Designing a minibinder against Immunity protein 22

Look first at a phenylalanine near the very beginning of our target, Immunity protein 22. Side chains from both a strand and a helix of our 91-residue minibinder gather around this one ring, while binder strands pair with the target's backbone.

The target sequence: MFTVGFFGTYAYEHGSWKTLSEGELPPLAEPFLWIDIHDSDITSVVYAPAGTGSGVAYLGLTPRTYFENPSASDPTDVLQEAAGLAEWWALSRSGDVPAKQAELLAFLAEDEDPNAFEWAESEDVAEIDDGEVFVEVKTRRFLAALDLPVPDGLS

The starting binder: SKIPNLEVNIFIYKSKEGYGIVVKLILKEEDGKEHPRESVKLSLHSEDLEILRELAEEIEEVVEEADSFEELVEKAMELMEKYDKIIEELQ

Co-folded model of the target and the binder:
């Protein structure tokens, strides 16, 4: 069975997920975490309070890299956003914030162009984890790292 | 390709569940226009690498021949469905 790229928008607020219209970012009560998945390639994360972070992070590709357009998103500082997300995680949890920050850093997309796909006619086909091919796979793992449930539409 | 601002990425990889093909069709933003960019990502898994290579070749032909992004997507999806049926019949 072939698949089409995944799109989905969800907000975690008041201890549970709700499904939103594609790309909808309504007023949300803090603390919240909002995710938007674009075509299995980009997960945008908006979180508040932002703490040390900016309140915005990405998994997979960034919009500015994906669309080759600096106006599509601001540059990202993945160390800063990992810190902000770890602080967000700690708002309702006891734990080792620096360790959580290090764990979360592995999920976040950098602003540089990650492109090195030269596989179409390779004799030696590269083995790649599905979390590096389909961002919804990485997103489910990221939510687990935040100790959050997965929205029904994302599982 | 006859489609301005089109980016096409086609690749084959090995997953834990066999081979996979990914087809990414991205219509980049025109200068001075707001975004959205239209994008389509299609994927198919098979234990048969050569079938996926044949699919990639057919999609490359459609990319060269299609007159619009909408036509390209339609024909690419028809090819995905065709090969999905071929793969299913070989099981």
């Amino acid at each position: 069975m072939f698949t089409v790229g995944f799109f989905g928008t969800y907000a975690y607020e008041h201890g549970s997920w709700k499904t939103l219209s594609e790309g909808e970012l309504p007023p949300l009560a803090e603390p919240f975490l909002w995710i938007d998945i674009h075509d299995s390639d980009i997960t945008s994360v908006v979180y508040a309070p932002a703490g040390t972070g900016s309140g915005v992070a990405y998994l997979g590709l960034t919009p500015r890299t994906y669309f080759e357009n600096p106006s599509a998103s601001d540059p990202t500082d993945v160390l800063q956003e990992a810190a902000g997300l770890a602080e967000w995680w700690a708002l309702s949890r006891s734990g080792d914030v620096p360790a959580k920050q290090a764990e979360l850093l592995a999920f976040l997309a950098e602003d540089e162009d990650p492109n090195a796909f030269e596989w179409a006619e390779s004799e030696d086909v590269a083995e790649i984890d599905d979390g590096e091919v389909f961002v919804e796979v990485k997103t489910r793992r990221f939510l687990a790292a935040l100790d959050l449930p997965v929205p029904d539409g994302l599982s | 390709s006859k489609i301005p601002n089109l980016e096409v990425n086609i690749f084959i990889y090995k997953s834990k569940e066999g081979y996979g093909i990914v087809v990414k069709l991205i219509l980049k933003e025109e200068d001075g226009k707001e975004h959205p960019r239209e994008s389509v990502k299609l994927s198919l898994h098979s234990e048969d690498l050569e079938i996926l290579r044949e699919l990639a070749e057919e999609i490359e032909e459609v990319v060269e021949e299609a007159d619009s992004f909408e036509e390209l997507v339609e024909k690419a999806m028809e090819l995905m469905e065709k090969y999905d049926k071929i793969i299913e019949e070989l099981q």

Every structure and effect here is computed rather than measured, and comes from comparing predicted interfaces. Substitutions are always in the binder, and each mutant is judged against the baseline, the best design so far.

1. Carrying Y13F, the design is predicted to bind more strongly. On the binder's first strand, Tyr13 lies against target Ile128 and Val133 and hydrogen-bonds to Asp130. Phenylalanine gives up that bond, keeps both hydrophobic neighbours and adds target Phe134. A plain ring may suit this greasy patch, although contacts also shift elsewhere. This becomes the baseline.

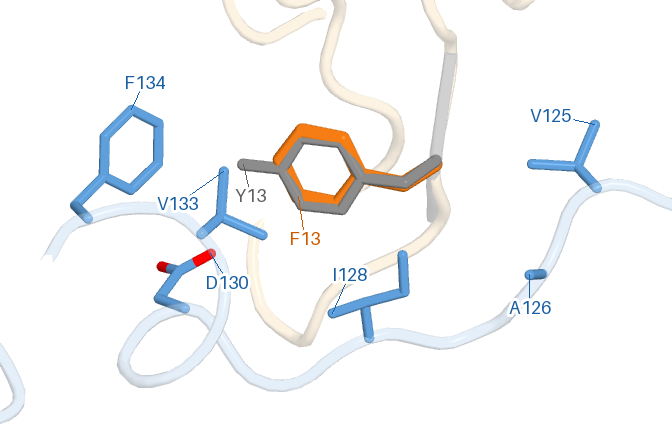
Y13F beside target Ile128, Asp130, Val133 and Phe134, with the old side chain gray, the new one orange and target residues blue. The close-ups each come from a single predicted structure, whose polar contacts are dashed; the text follows the consensus of the predictions, so the two can differ.

2. Predicted binding under S15A/M77R is badly impaired. Binder loop position 15 only grazes the target with either side chain. Met77, on the binder's second helix, rests against target Phe2, which arginine hardly reaches. Trading hydrophobic cover for a charge is the likelier cause, though the pair leaves that open. We keep neither.

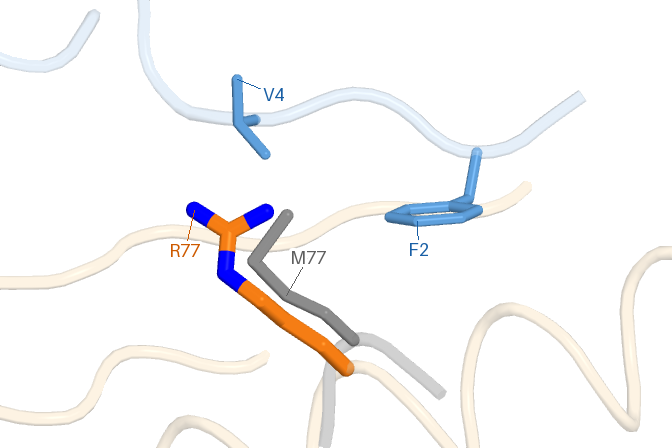
M77R with target Phe2 and Val4.

3. Basically, S15I/L44R pushes modelled binding sharply downward. Binder Ser15 sits at the fringe, while Leu44, on the third strand, leans on target Phe2. The mutant cannot be placed reliably on the target, so we have no new contacts to read. A charge beside that ring may again be unwelcome. The baseline stands.

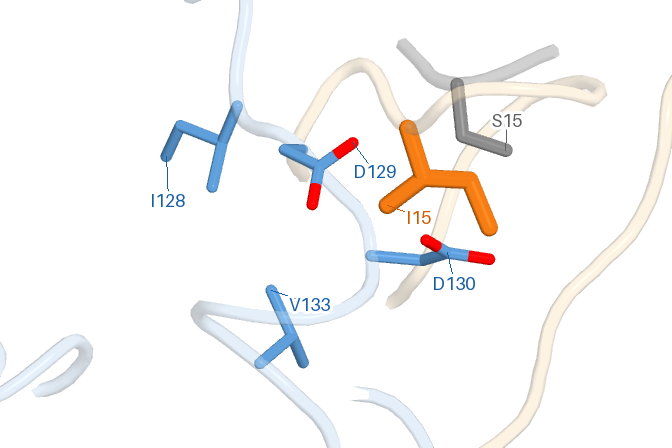
S15I with target Ile128, Asp129, Asp130 and Val133.

4. Swapping in K41P is expected to leave a far weaker binder. Lys41, on the binder's third strand, forms a salt bridge with target Asp41, hydrogen-bonds to the backbone of Ser40 and Val133, and lies along Phe134. Proline retains a backbone bond to target Gly5 and touches Asp39, but loses those other links, presumably for want of length and charge. We keep lysine.

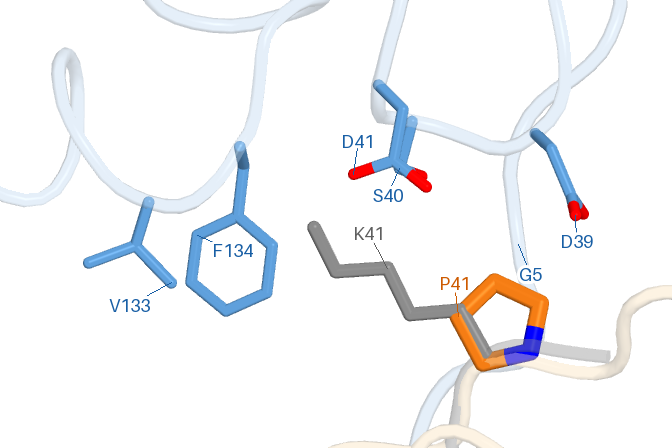
K41P among target Gly5, Asp39, Ser40, Asp41, Val133 and Phe134.

5. With F11W/F13M, the design is predicted to bind far more weakly. Both of these first-strand phenylalanines touch target Val133, and binder Phe13 also meets target Ile128 and Phe134. No trustworthy complex emerges for the mutant. Enlarging one ring while removing the other may spoil the fit, but we cannot divide the blame. Both are dropped.

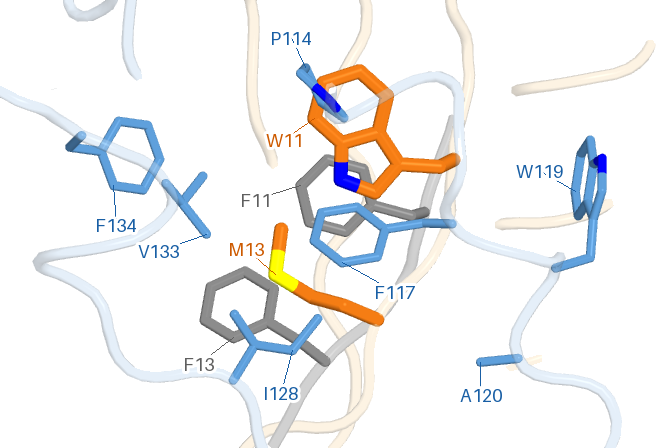
F11W/F13M with target Phe117, Trp119, Ile128, Val133 and Phe134.

6. Computed binding under G20V/H45R is improved. On the binder's second strand, Gly20 has no lasting contact, whereas valine reaches target Phe134. On the third strand, position 45 gives up its own contact with that ring, and the arginine makes a salt bridge to target Asp130 and a backbone bond to Met1. Plausibly valine takes over the packing while arginine answers the charge, though neither is tested alone. Both join the baseline.

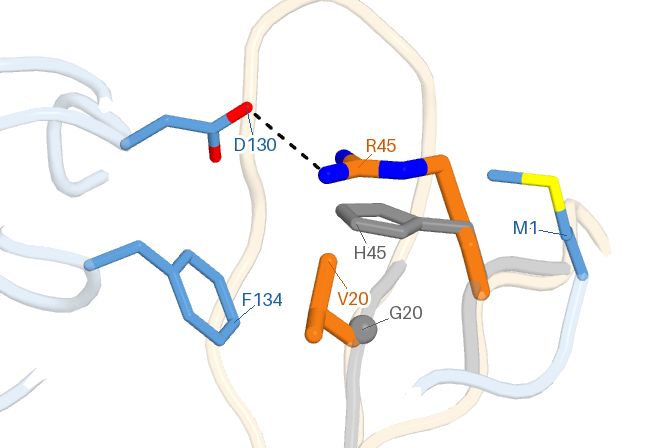
G20V/H45R with target Met1, Asp130 and Phe134.

7. F13Y/H35E moves predicted binding essentially nowhere. The restored tyrosine bonds to target Asp130 again, this time while also touching Phe134. Binder loop position 35 has no steady partner before or after. So the hydroxyl appears tolerable in this setting, and the ring is probably what counts. The baseline is unchanged.

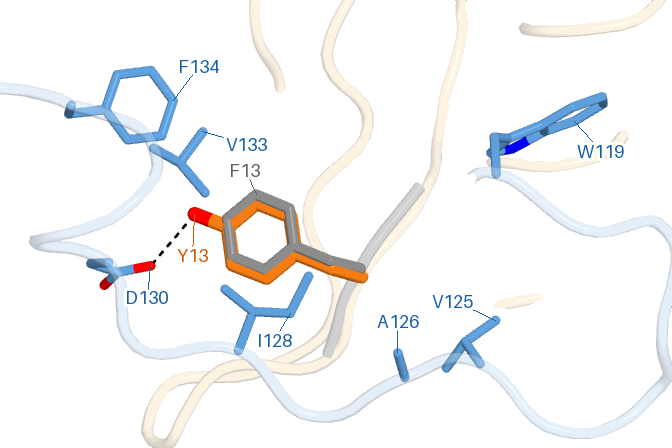
F13Y with target Ile128, Asp130, Val133 and Phe134.

8. Swapping in L49A leaves a weaker binder in the prediction. Leu49, on the binder's first helix, presses against target Val125, and alanine falls short. Binder Tyr19 also loses that valine, and binder Lys14 loses its backbone bond to target Ala126. The leucine may hold this target loop in place, and contacts gained elsewhere do not compensate. Leucine stays.

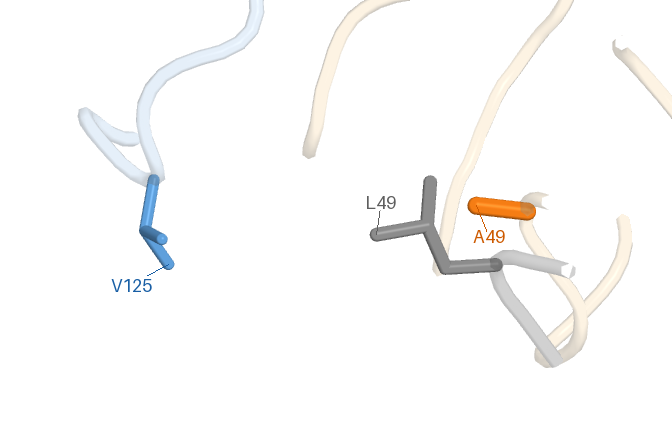
L49A beside target Val125.

9. Carrying V22T/E81I, the design is expected to bind much like the baseline. On the binder's second strand, threonine settles against target Phe134, which valine only brushes. On the second helix, isoleucine meets target Phe2 just as glutamate does. Meanwhile, binder Phe13 loses target Phe134 and binder Ser43 loses its side-chain bond to target Thr3, so gains and losses may cancel. Neither is carried forward.

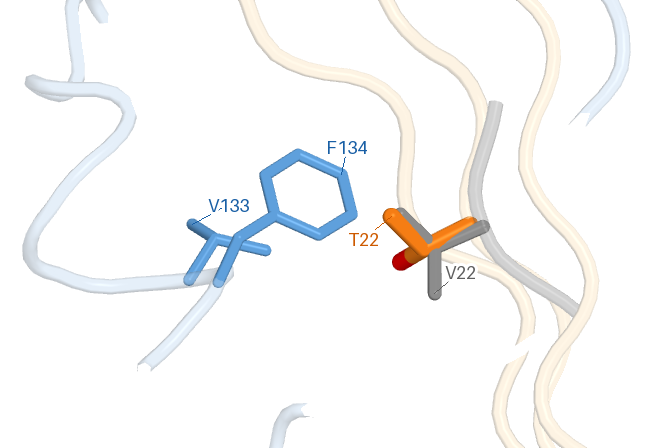
V22T with target Val133 and Phe134.

10. Modelled binding under K28N/M80I is impaired. Lys28, in a binder loop, pairs with target Glu68, and neutral asparagine loses that salt bridge. Isoleucine at helix position 80 still touches target Phe2, but binder Leu42 and Met77 come away from it. Either the missing charge or the branched side chain could be responsible. We discard both.

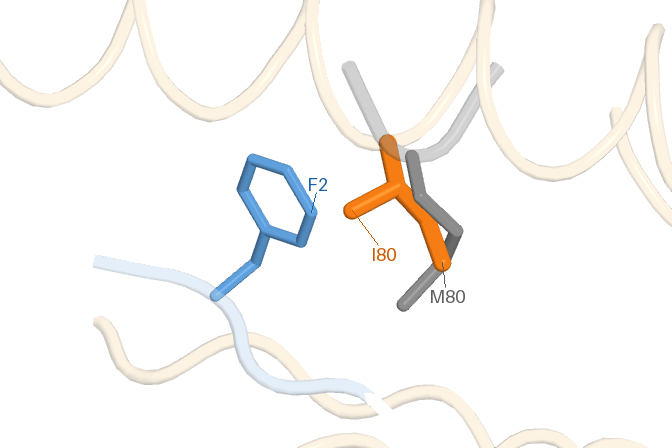
M80I beside target Phe2.

11. Basically, F13V/K24Y drives predicted binding far downward. Valine at binder position 13 touches target Trp119 and Ile128 but misses Val133 and Phe134. On the second strand, tyrosine replaces the salt bridge from Lys24 to target Asp41 with a hydrogen bond, and adds contact with target Phe117. The new contacts seem a poor exchange for a ring and a charge. The baseline holds.

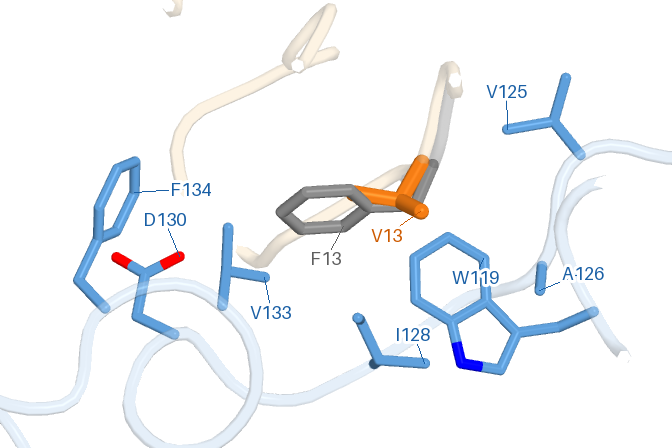
F13V with target Trp119, Ile128, Val133 and Phe134.

12. Introducing K14R/S43G is computed to leave a much weaker binder. On the binder's first strand, Lys14 pairs with the backbone of target Ala126 and Ile128 and rests on Glu127, while arginine keeps only the Ile128 bond. On the third strand, glycine preserves the backbone pairing with target Thr3 but loses serine's side-chain bond to it and the contact with Phe134. Both strands may loosen, so the cause is unresolved. Neither is kept.

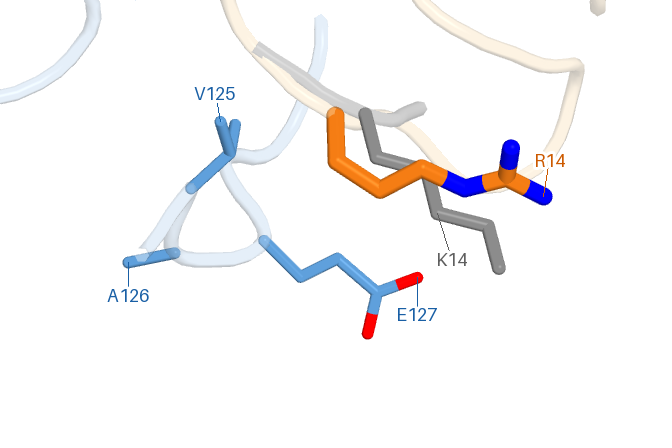
K14R alongside target Val125, Ala126 and Glu127.

13. Carrying K28M/R45F, the binder is predicted to be far weaker. Methionine in the binder loop lies against target Phe67 and Glu68 but cannot form a salt bridge. Phenylalanine at position 45 finds no stable partner, forfeiting arginine's links to target Asp130 and Met1. Removing positive charges opposite acidic residues is a plausible cause, though we cannot weigh the two substitutions separately. We retain the baseline.

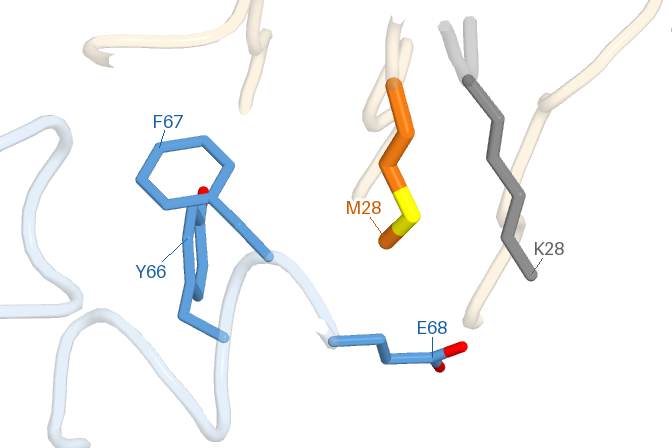
K28M with target Tyr66, Phe67 and Glu68.

14. Predicted binding under E81K is preserved. Lysine on the binder's second helix lies against target Phe2 as glutamate does. Since isoleucine makes that contact too, the carbon portion of the side chain probably matters more than its charge. The baseline keeps glutamate.

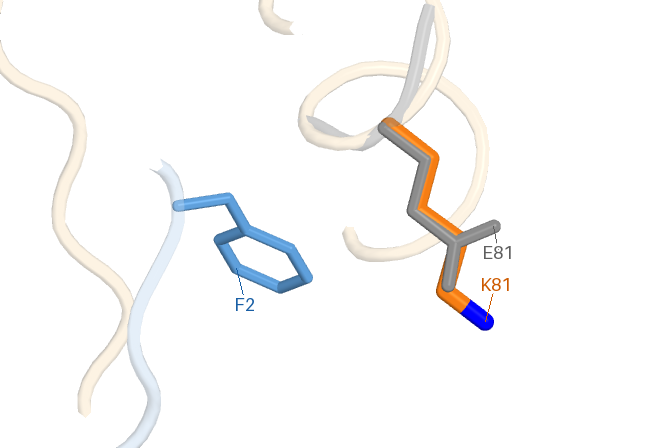
E81K beside target Phe2.

15. F13P pushes modelled binding steeply downward. Like valine, proline touches target Trp119 and Ile128 and abandons Val133 and Phe134. Next door, binder Lys14 loses its backbone bond to target Ala126, which suggests that proline distorts the strand besides removing the aromatic ring. Phenylalanine stays.

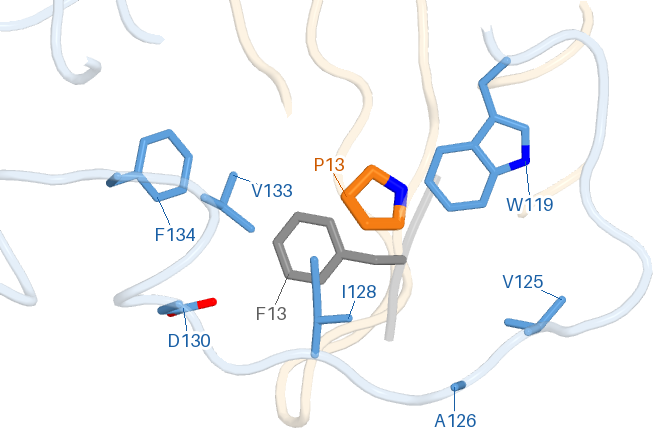
F13P with target Trp119, Ala126, Ile128, Val133 and Phe134.

The best design is therefore mutant 6, which carries Y13F/G20V/H45R and is predicted to bind better than the start, with a confidently modelled interface.

Its sequence: SKIPNLEVNIFIFKSKEGYVIVVKLILKEEDGKEHPRESVKLSLRSEDLEILRELAEEIEEVVEEADSFEELVEKAMELMEKYDKIIEELQ

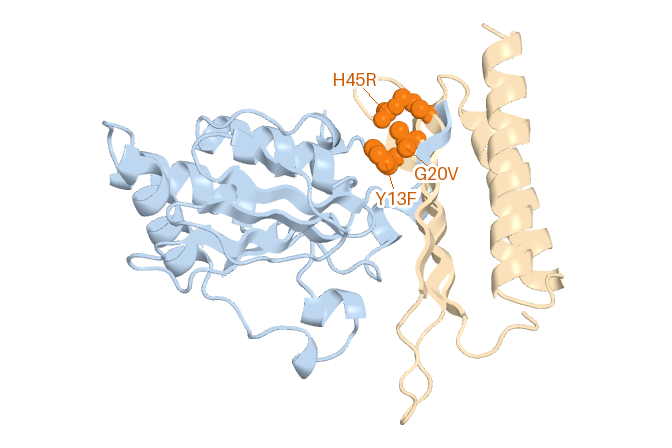
The final complex, with the target pale blue, the binder pale orange and the Y13F/G20V/H45R side chains as orange spheres.

So what does this target want? The predictions favor hydrophobic cover over target Ile128, Val133 and Phe134, with an aromatic ring at binder position 13, supported in the best design by Phe11 and Val20. They favor binder Leu49 against target Val125, and the nonpolar binder residues Leu44, Met77 and Met80 around target Phe2, where binder position 81 is permissive.

They also favor positive binder side chains facing the target's acids: Lys41 and Lys24 at Asp41, Arg45 at Asp130, and Lys28 at Glu68. Binder Lys14 and Ser43 look worth keeping where the backbones pair. The evidence is cleanest for positions 13, 41, 49 and 81, since the others change only in pairs. What the predictions warn against is proline in the contacting strands, arginine at positions 44 or 77, shortened hydrophobic anchors and the loss of salt bridges.